# Fitting a Minibinder to a DUF4087 Protein

How does a small protein grip a surface where charged side chains, exposed backbone and nonpolar patches lie side by side? Polar groups give up water when they are buried and need new partners, while nonpolar groups need a close fit. The loops and strands of this site on a DUF4087 domain-containing protein from Rhizobiaceae pose both problems to a 75-residue minibinder.

Target sequence: MKTIRLALAALIGLGASSALAAPENRCGWVMNPTPGNWYLLDRDGDWTLSEQGSENEALGMENIGDISAGDYVASNGNYGYACGCMKVEADHAAKRITAVYSFSQKKISQCSKDKSLPKPE

Starting binder sequence: MTRRERAVRRAERIFERRVPPKARRIVERNGYRLEEALVRDDGSYAFRALSASGRPLYIDENERLLPDAAGLRPV

In silico complex, binder last:
Amino acid sequence: MKTIRLALAALIGLGASSALAAPENRCGWVMNPTPGNWYLLDRDGDWTLSEQGSENEALGMENIGDISAGDYVASNGNYGYACGCMKVEADHAAKRITAVYSFSQKKISQCSKDKSLPKPE
Amino acid sequence: MTRRERAVRRAERIFERRVPPKARRIVERNGYRLEEALVRDDGSYAFRALSASGRPLYIDENERLLPDAAGLRPV
């Protein structure tokens, strides 16, 4: 009598369905209206990058750099907004950007001429 | 305990010792999971972590994102 071993081989075959998501490229108004508060306003609405006091903060905020050194609208003293594109991790349910991999500041006209974007002011 | 589990525990101990509590909470709030501690050319630590979407990230002791793993060596 030969004993046949049953192999438990069905376990990990489903791992292929968990392929890594690519970072998102999101472009729009990069808002810094007050200290510690950062948002992206794009075609899909408002995304939170950082909020003072709530400890919501994306990793990689340093990749945005000093937007006031580029094409920039100083709408509140030294604070304001610029146009830019960023490569991000996003939490769509919370409308939060959780990481910024890279940032490219654009001319204000790129966002102001884009009818899909909300107005920054 | 596996090699991966030992690497995670070592990374967690180093992160807790070297990264300020505020920065550690920021990593945890974004749902990133530490996987490995690494050493930079200047002798400081870096960390490989997984994002909530499972994408690997490299961060320094100040929670700054590094562009890639270049020049990072295992602890």

All structures and changes in binding described here are computed, with none measured in a laboratory. Each variant makes substitutions in the binder and is compared with the best design so far.

## L65G

What happens when the binder's loop residue Leu65 becomes glycine?

Prediction: L65G is expected to reduce affinity. Leu65 rests against target Leu59 and Gly60, and its backbone hydrogen-bonds to target Glu62. With glycine, the binder cannot be placed reliably, perhaps because the leucine's fit helps anchor this loop. The starting design stays.

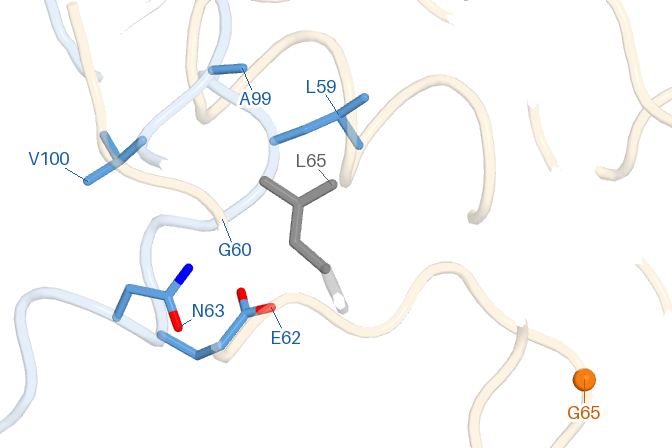
L65G laid onto the earlier pose near target Leu59, Gly60 and Glu62, with the old side chain gray, the new residue orange and target residues blue. Throughout, dashed lines are the polar contacts of just the one model drawn; the text goes by what most predictions agree on, which may be fewer bonds.

## Y32L/S53I/R55A

How does the binder fare with nonpolar replacements at loop positions 32 and 53 and strand 3 position 55?

Prediction: Y32L/S53I/R55A is expected to be a weaker binder and is set aside. Binder Tyr32 contacts target Leu59 and hydrogen-bonds to target Thr98, Ser53 hydrogen-bonds to target Glu89, and Arg55 lies against target Pro23 and Tyr101. None of the new side chains can hydrogen-bond, but the resulting pose is too uncertain to assign blame.

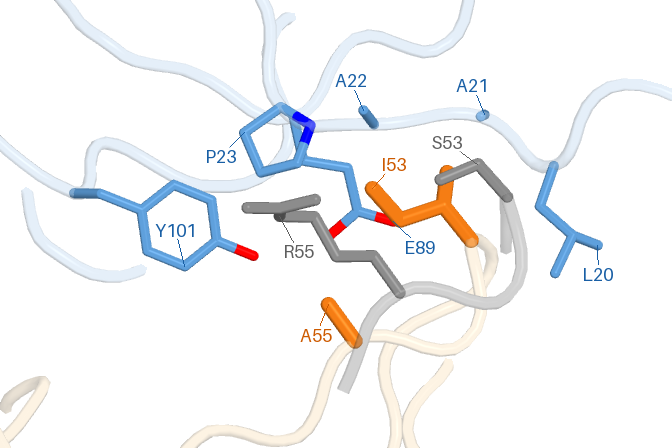
R55A and S53I near target Pro23, Glu89 and Tyr101.

## R29K/Y32F/R55N

What if positions 32 and 55 instead take phenylalanine and asparagine, with lysine at position 29 in helix 2?

Prediction: R29K/Y32F/R55N is expected to enhance affinity greatly and becomes the best design so far. Asn55 keeps contact with target Pro23 and trades packing against target Tyr101 for hydrogen bonds to the target's Ala21 backbone and Glu89. Phe32 loses tyrosine's hydrogen bonds but still meets target Leu59 and Thr98, while Lys29 only grazes target Glu55, where arginine packed. Binder Val27 and Ile59 now reach target Leu59, and Ile26 reaches target Glu55. This suggests a closer overall fit, though no single substitution can be credited.

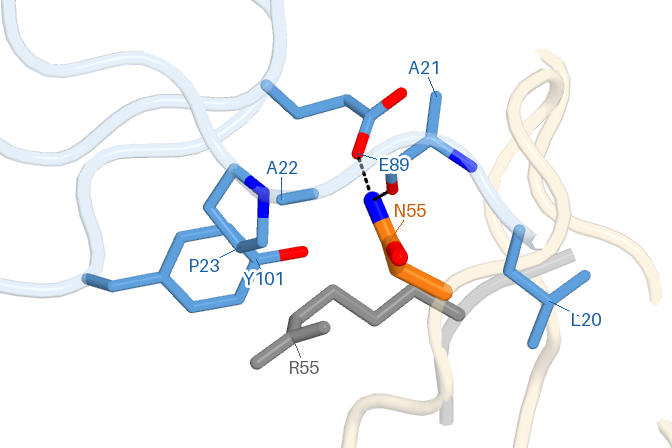
R55N beside target Ala21, Pro23, Glu89 and Tyr101.

## N30K/L57Q/L65N

What follows from putting lysine in helix 2 and amides in place of two leucines?

Prediction: A much weaker binder is expected from N30K/L57Q/L65N. Binder Asn30 hydrogen-bonds to the target's Arg96 and its backbone at Glu57 and Thr98. Leu57, in strand 3, makes only glancing contact, whereas Leu65 sits against target Leu59. No dependable pose emerges. Repulsion between Lys30 and target Arg96 could contribute, as could lost nonpolar packing.

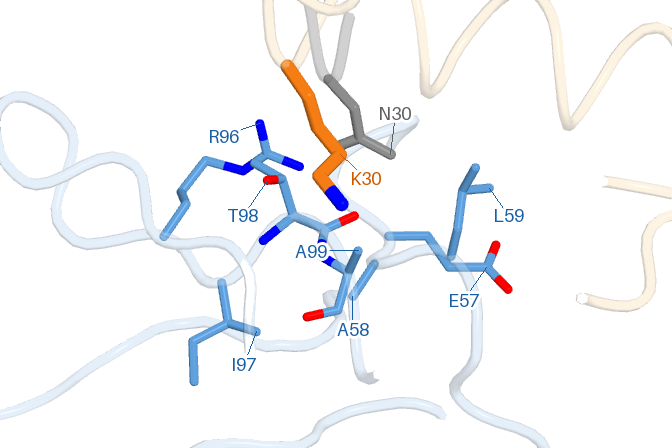
N30K laid onto the earlier pose near target Glu57, Arg96 and Thr98.

## R25K/R64Y/L65W

How do two aromatic loop residues and a lysine in helix 2 affect binding?

Prediction: R25K/R64Y/L65W is expected to reduce affinity sharply. Binder Arg25 forms a salt bridge with target Glu55, Arg64 leans on target Glu62, and Leu65 meets target Leu59 and Gly60. The variant's placement is unresolved. Lysine's shorter reach or the bulk of the rings may be responsible.

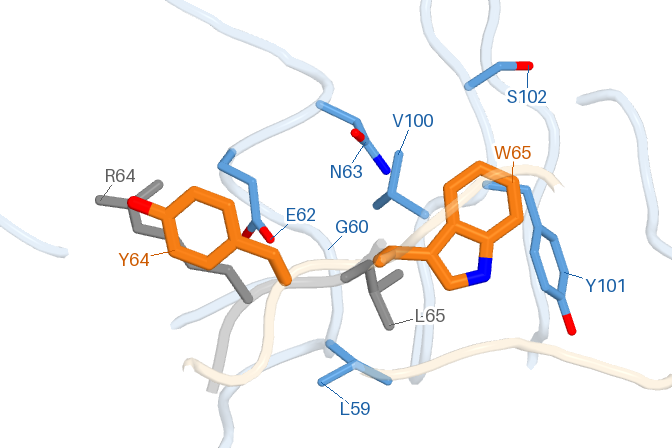
L65W and R64Y near target Leu59, Gly60 and Glu62.

## K22R

Does exchanging lysine for arginine at position 22 in helix 2 matter?

Prediction: K22R is expected to enhance affinity and is carried forward. Lys22 has no consistent partner, but Arg22 forms a salt bridge with target Glu57 and a hydrogen bond to the backbone of target Ser54. Since the charge is unchanged, the gain probably reflects arginine's reach and its broad, hydrogen-donating guanidinium group.

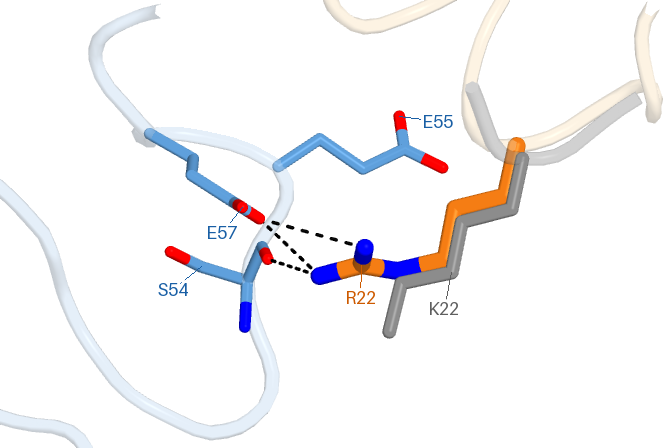
K22R beside target Ser54, Glu55 and Glu57.

## R25V/N30D/P56M

What do valine and aspartate in helix 2 do alongside methionine in strand 3?

Prediction: R25V/N30D/P56M is expected to be a far weaker binder. Val25 touches target Glu55 but cannot form arginine's salt bridge. Asp30 gains a salt bridge with target Arg96 yet loses asparagine's hydrogen bonds to the target backbone. Met56 lacks even proline's faint contact with target Tyr101. Binder Asn55 also releases target Ala21, and Ile59 leaves target Leu59. The new charge pair apparently cannot repay these losses.

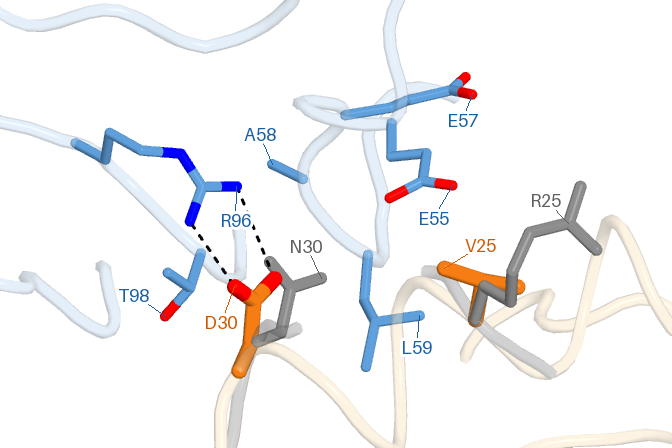
N30D and R25V near target Glu55, Arg96 and Thr98.

## V8T/E16R/I26A

What results from two substitutions in helix 1 and an alanine in helix 2?

Prediction: V8T/E16R/I26A is expected to reduce affinity markedly. Positions 8 and 16 make no lasting target contact before or after. Ile26 lies against target Glu55 and Glu57, and alanine loses that packing. Binder Asn30 also loses its bond to the target's Thr98 backbone, and Ile59 its contact with target Leu59. Shortening Ile26 is a plausible cause, although effects within helix 1 cannot be excluded.

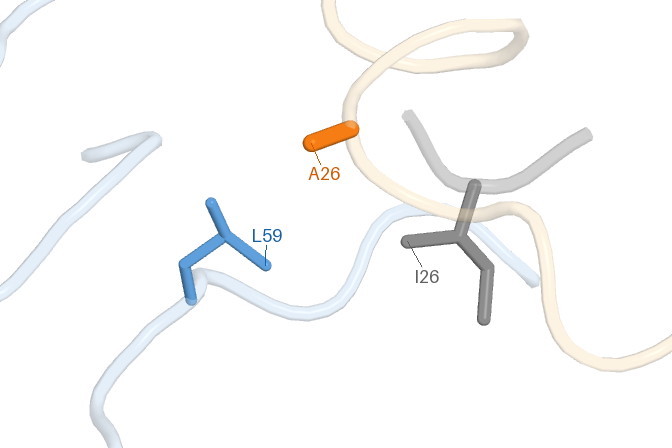
I26A near target Leu59, with the old binder laid onto the new pose.

## A52K/L57P/E63M

How does proline in strand 3 combine with lysine and methionine in the loops?

Prediction: A52K/L57P/E63M is expected to be a weaker binder. Met63 keeps contact with target Leu59 and removes a negative charge near target Glu57. Pro57 still meets target Tyr101, while Lys52 loses alanine's light touch on target Glu89. Binder Phe32 and Ser53 gain contacts, but Asn30 and Asn55 lose hydrogen bonds to the target backbone, and Ile59 leaves target Leu59. Proline may distort the strand, outweighing any relief from repulsion.

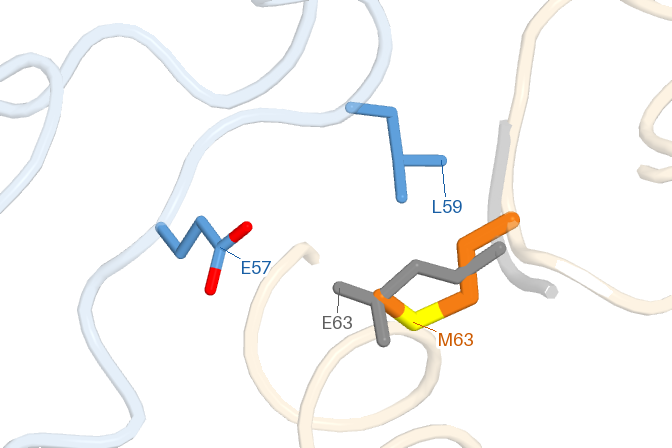
E63M beside target Glu57 and Leu59.

## F32Y/E63D/L65P

What happens when tyrosine returns to position 32, with aspartate and proline at loop positions 63 and 65?

Prediction: F32Y/E63D/L65P is expected to reduce affinity severely. All three replaced residues contact target Leu59, and the variant has no trustworthy docking arrangement. Aspartate retains the negative charge that sat near target Glu57, and proline may bend the backbone that bonds to target Glu62, but their effects cannot be separated from tyrosine's.

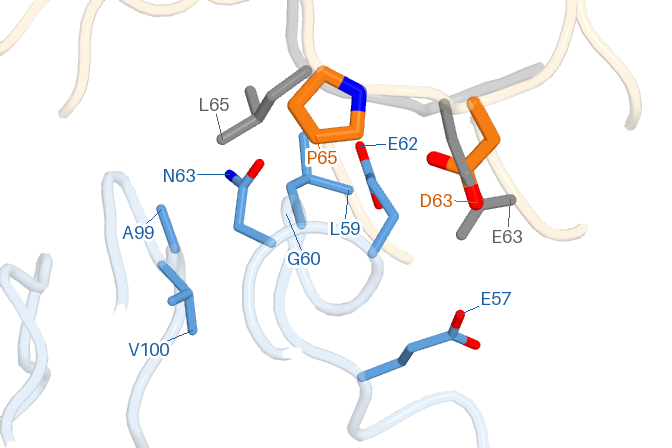
L65P and E63D laid onto the earlier pose near target Glu57, Leu59 and Glu62.

## F15P

What does proline do in place of Phe15 in the binder's helix 1?

Prediction: F15P is expected to give a much weaker binder. Neither residue steadily touches the target, yet Arg22 loses its salt bridge with target Glu57, and Ile26 no longer meets target Glu55 or Glu57. The effect is probably indirect: proline disrupts helices, and removing the ring may also deprive helix 2 of support.

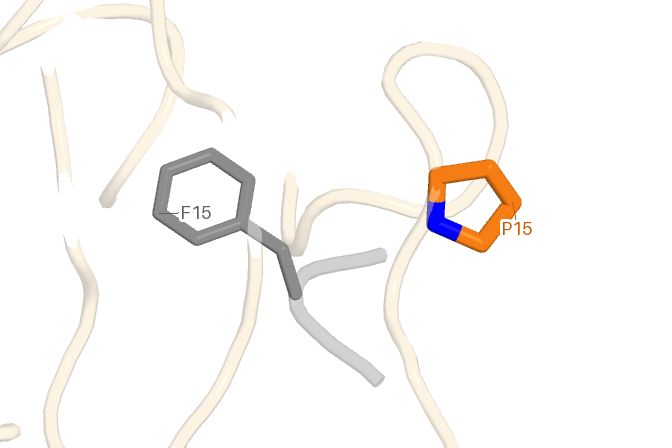
F15P with the old binder laid onto the new pose and no target residue close enough to draw.

## R25F/I26A/R64L

How does the binder respond when two arginines become nonpolar and its Ile26 becomes alanine?

Prediction: R25F/I26A/R64L is expected to reduce affinity greatly. Phe25 and Leu64 preserve packing against target Glu55 and Glu62, respectively, but the salt bridge from position 25 disappears. Ala26 again loses contact with target Glu55 and Glu57. Helix 2 seems to need charge pairing, close packing or both along this acidic loop.

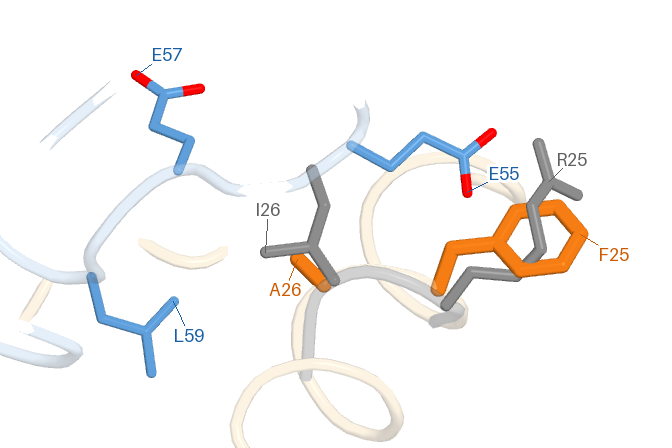
I26A and R25F near target Glu55, Glu57 and Leu59.

## K29N/F32Y/N55Y

What comes of asparagine at position 29 and tyrosines at 32 and 55?

Prediction: A far weaker binder is expected with K29N/F32Y/N55Y. In the best design so far, Lys29 contacts target Glu55 and hydrogen-bonds to target Asn56, Phe32 rests on target Leu59, and Asn55 links target Ala21 and Glu89. The variant's contacts cannot be established, though tyrosine may be too large to reproduce the bonds of Asn55.

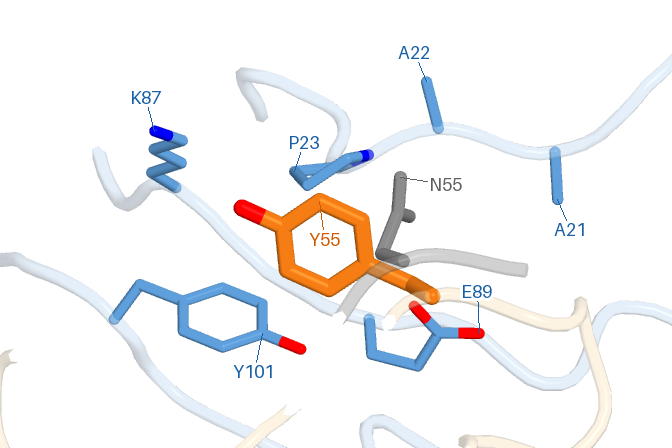
N55Y near target Ala21, Pro23 and Glu89.

## E16R/D60T/E63K

What is the effect of replacing acidic residues in helix 1, strand 3 and the following loop?

Prediction: E16R/D60T/E63K is expected to be a stronger binder and becomes the best design so far. Binder Glu63 sits near the like charge of target Glu57, whereas Lys63 forms a salt bridge with it and still contacts target Leu59. Positions 16 and 60 have no persistent target partner in either design. Turning repulsion into attraction is the likeliest explanation, although E63K is not tested alone.

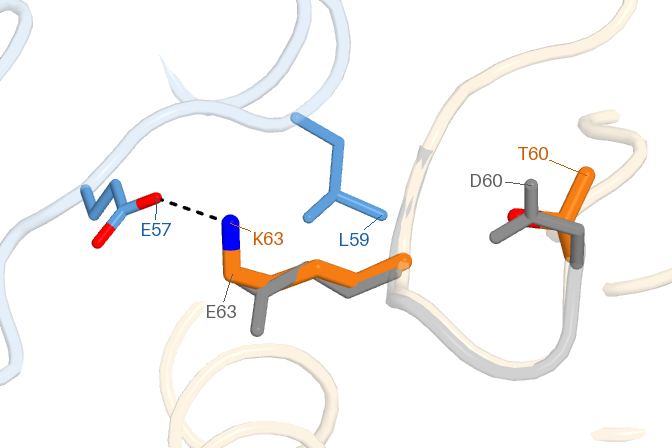
E63K and D60T with target Glu57 and Leu59.

## N55L/K63N/L65Y

What if strand 3 takes a leucine while the following loop takes asparagine and tyrosine?

Prediction: N55L/K63N/L65Y is expected to reduce affinity steeply. Leucine cannot supply Asn55's side-chain hydrogen bonds, asparagine lacks the charge Lys63 offers target Glu57, and tyrosine adds bulk where Leu65 meets target Leu59. Any of these could matter, and the modelled pose is too doubtful to distinguish them.

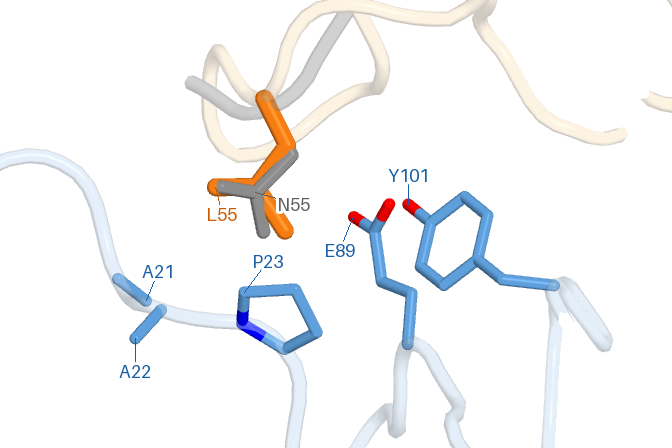
N55L near target Ala21, Pro23 and Glu89.

## R22H/K29N/I59A

How do shorter side chains in helix 2 and strand 3 perform?

Prediction: R22H/K29N/I59A is expected to be a much weaker binder. Arg22 and Lys29 engage the target loop from Ser54 to Glu57, while binder Ile59 touches target Leu59. The variant finds no convincing placement, possibly because asparagine and mostly neutral histidine remove positive charge while alanine removes packing surface.

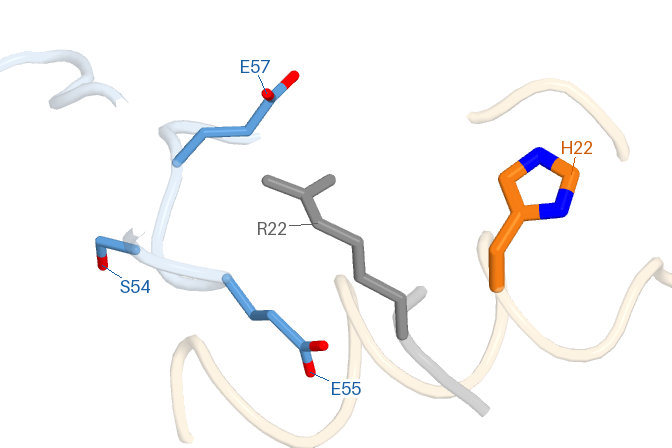
R22H beside target Ser54, Glu55 and Glu57.

## K29R

What happens when position 29 in helix 2 returns to arginine?

Prediction: K29R is expected to leave affinity about the same, so lysine stays. Both residues contact target Glu55 and hydrogen-bond to target Asn56. Arginine also approaches the positive charge of target Arg96, with no evident net cost.

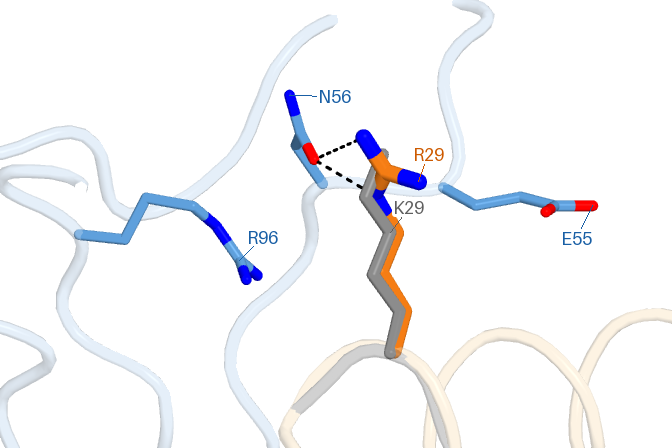
K29R near target Glu55, Asn56 and Arg96.

## What this target wants from a binder

The best design overall carries E16R/K22R/R29K/Y32F/R55N/D60T/E63K. Its interface is confidently modelled, and it is expected to be a far stronger binder than the starting design.

Final binder sequence: MTRRERAVRRAERIFRRRVPPRARRIVEKNGFRLEEALVRDDGSYAFRALSASGNPLYITENKRLLPDAAGLRPV

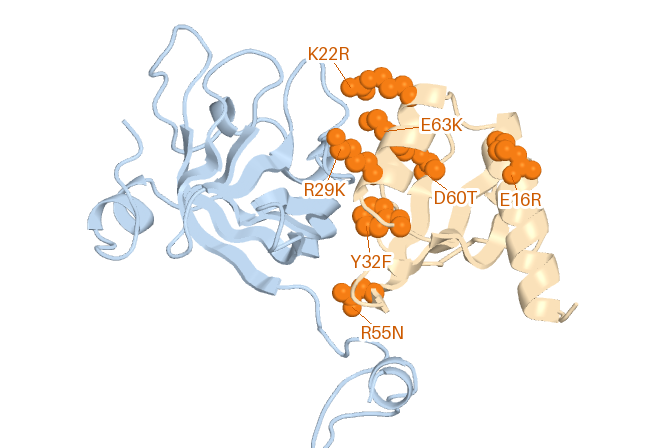
The final complex, with the target pale blue, the binder pale orange and side chains that differ from the start as orange spheres.

The predictions favor positive side chains facing target Glu55 and Glu57: arginine at binder positions 22 and 25, lysine at 63, and either at 29, with Ile26 packing alongside. Around target Leu59, they favor a nonpolar cluster of binder Val27, Phe32, Ile59 and Leu65, with Leu57 against target Tyr101. Compact polar residues complete the interface. Binder Asn30 bonds to the target's backbone and Arg96, while binder Ser51, Ser53 and Asn55 converge on target Glu89.

The predictions disfavor negative charge near target Glu57, loss of the basic residues in helix 2, and proline within helix 1. Every variant that replaces binder Ile26, Asn30, Asn55 or Leu65 is also expected to bind more weakly. Most of these preferences come from combined substitutions, so the evidence is firmest for Arg22, for avoiding Gly65 and Pro15, and for either basic residue at position 29.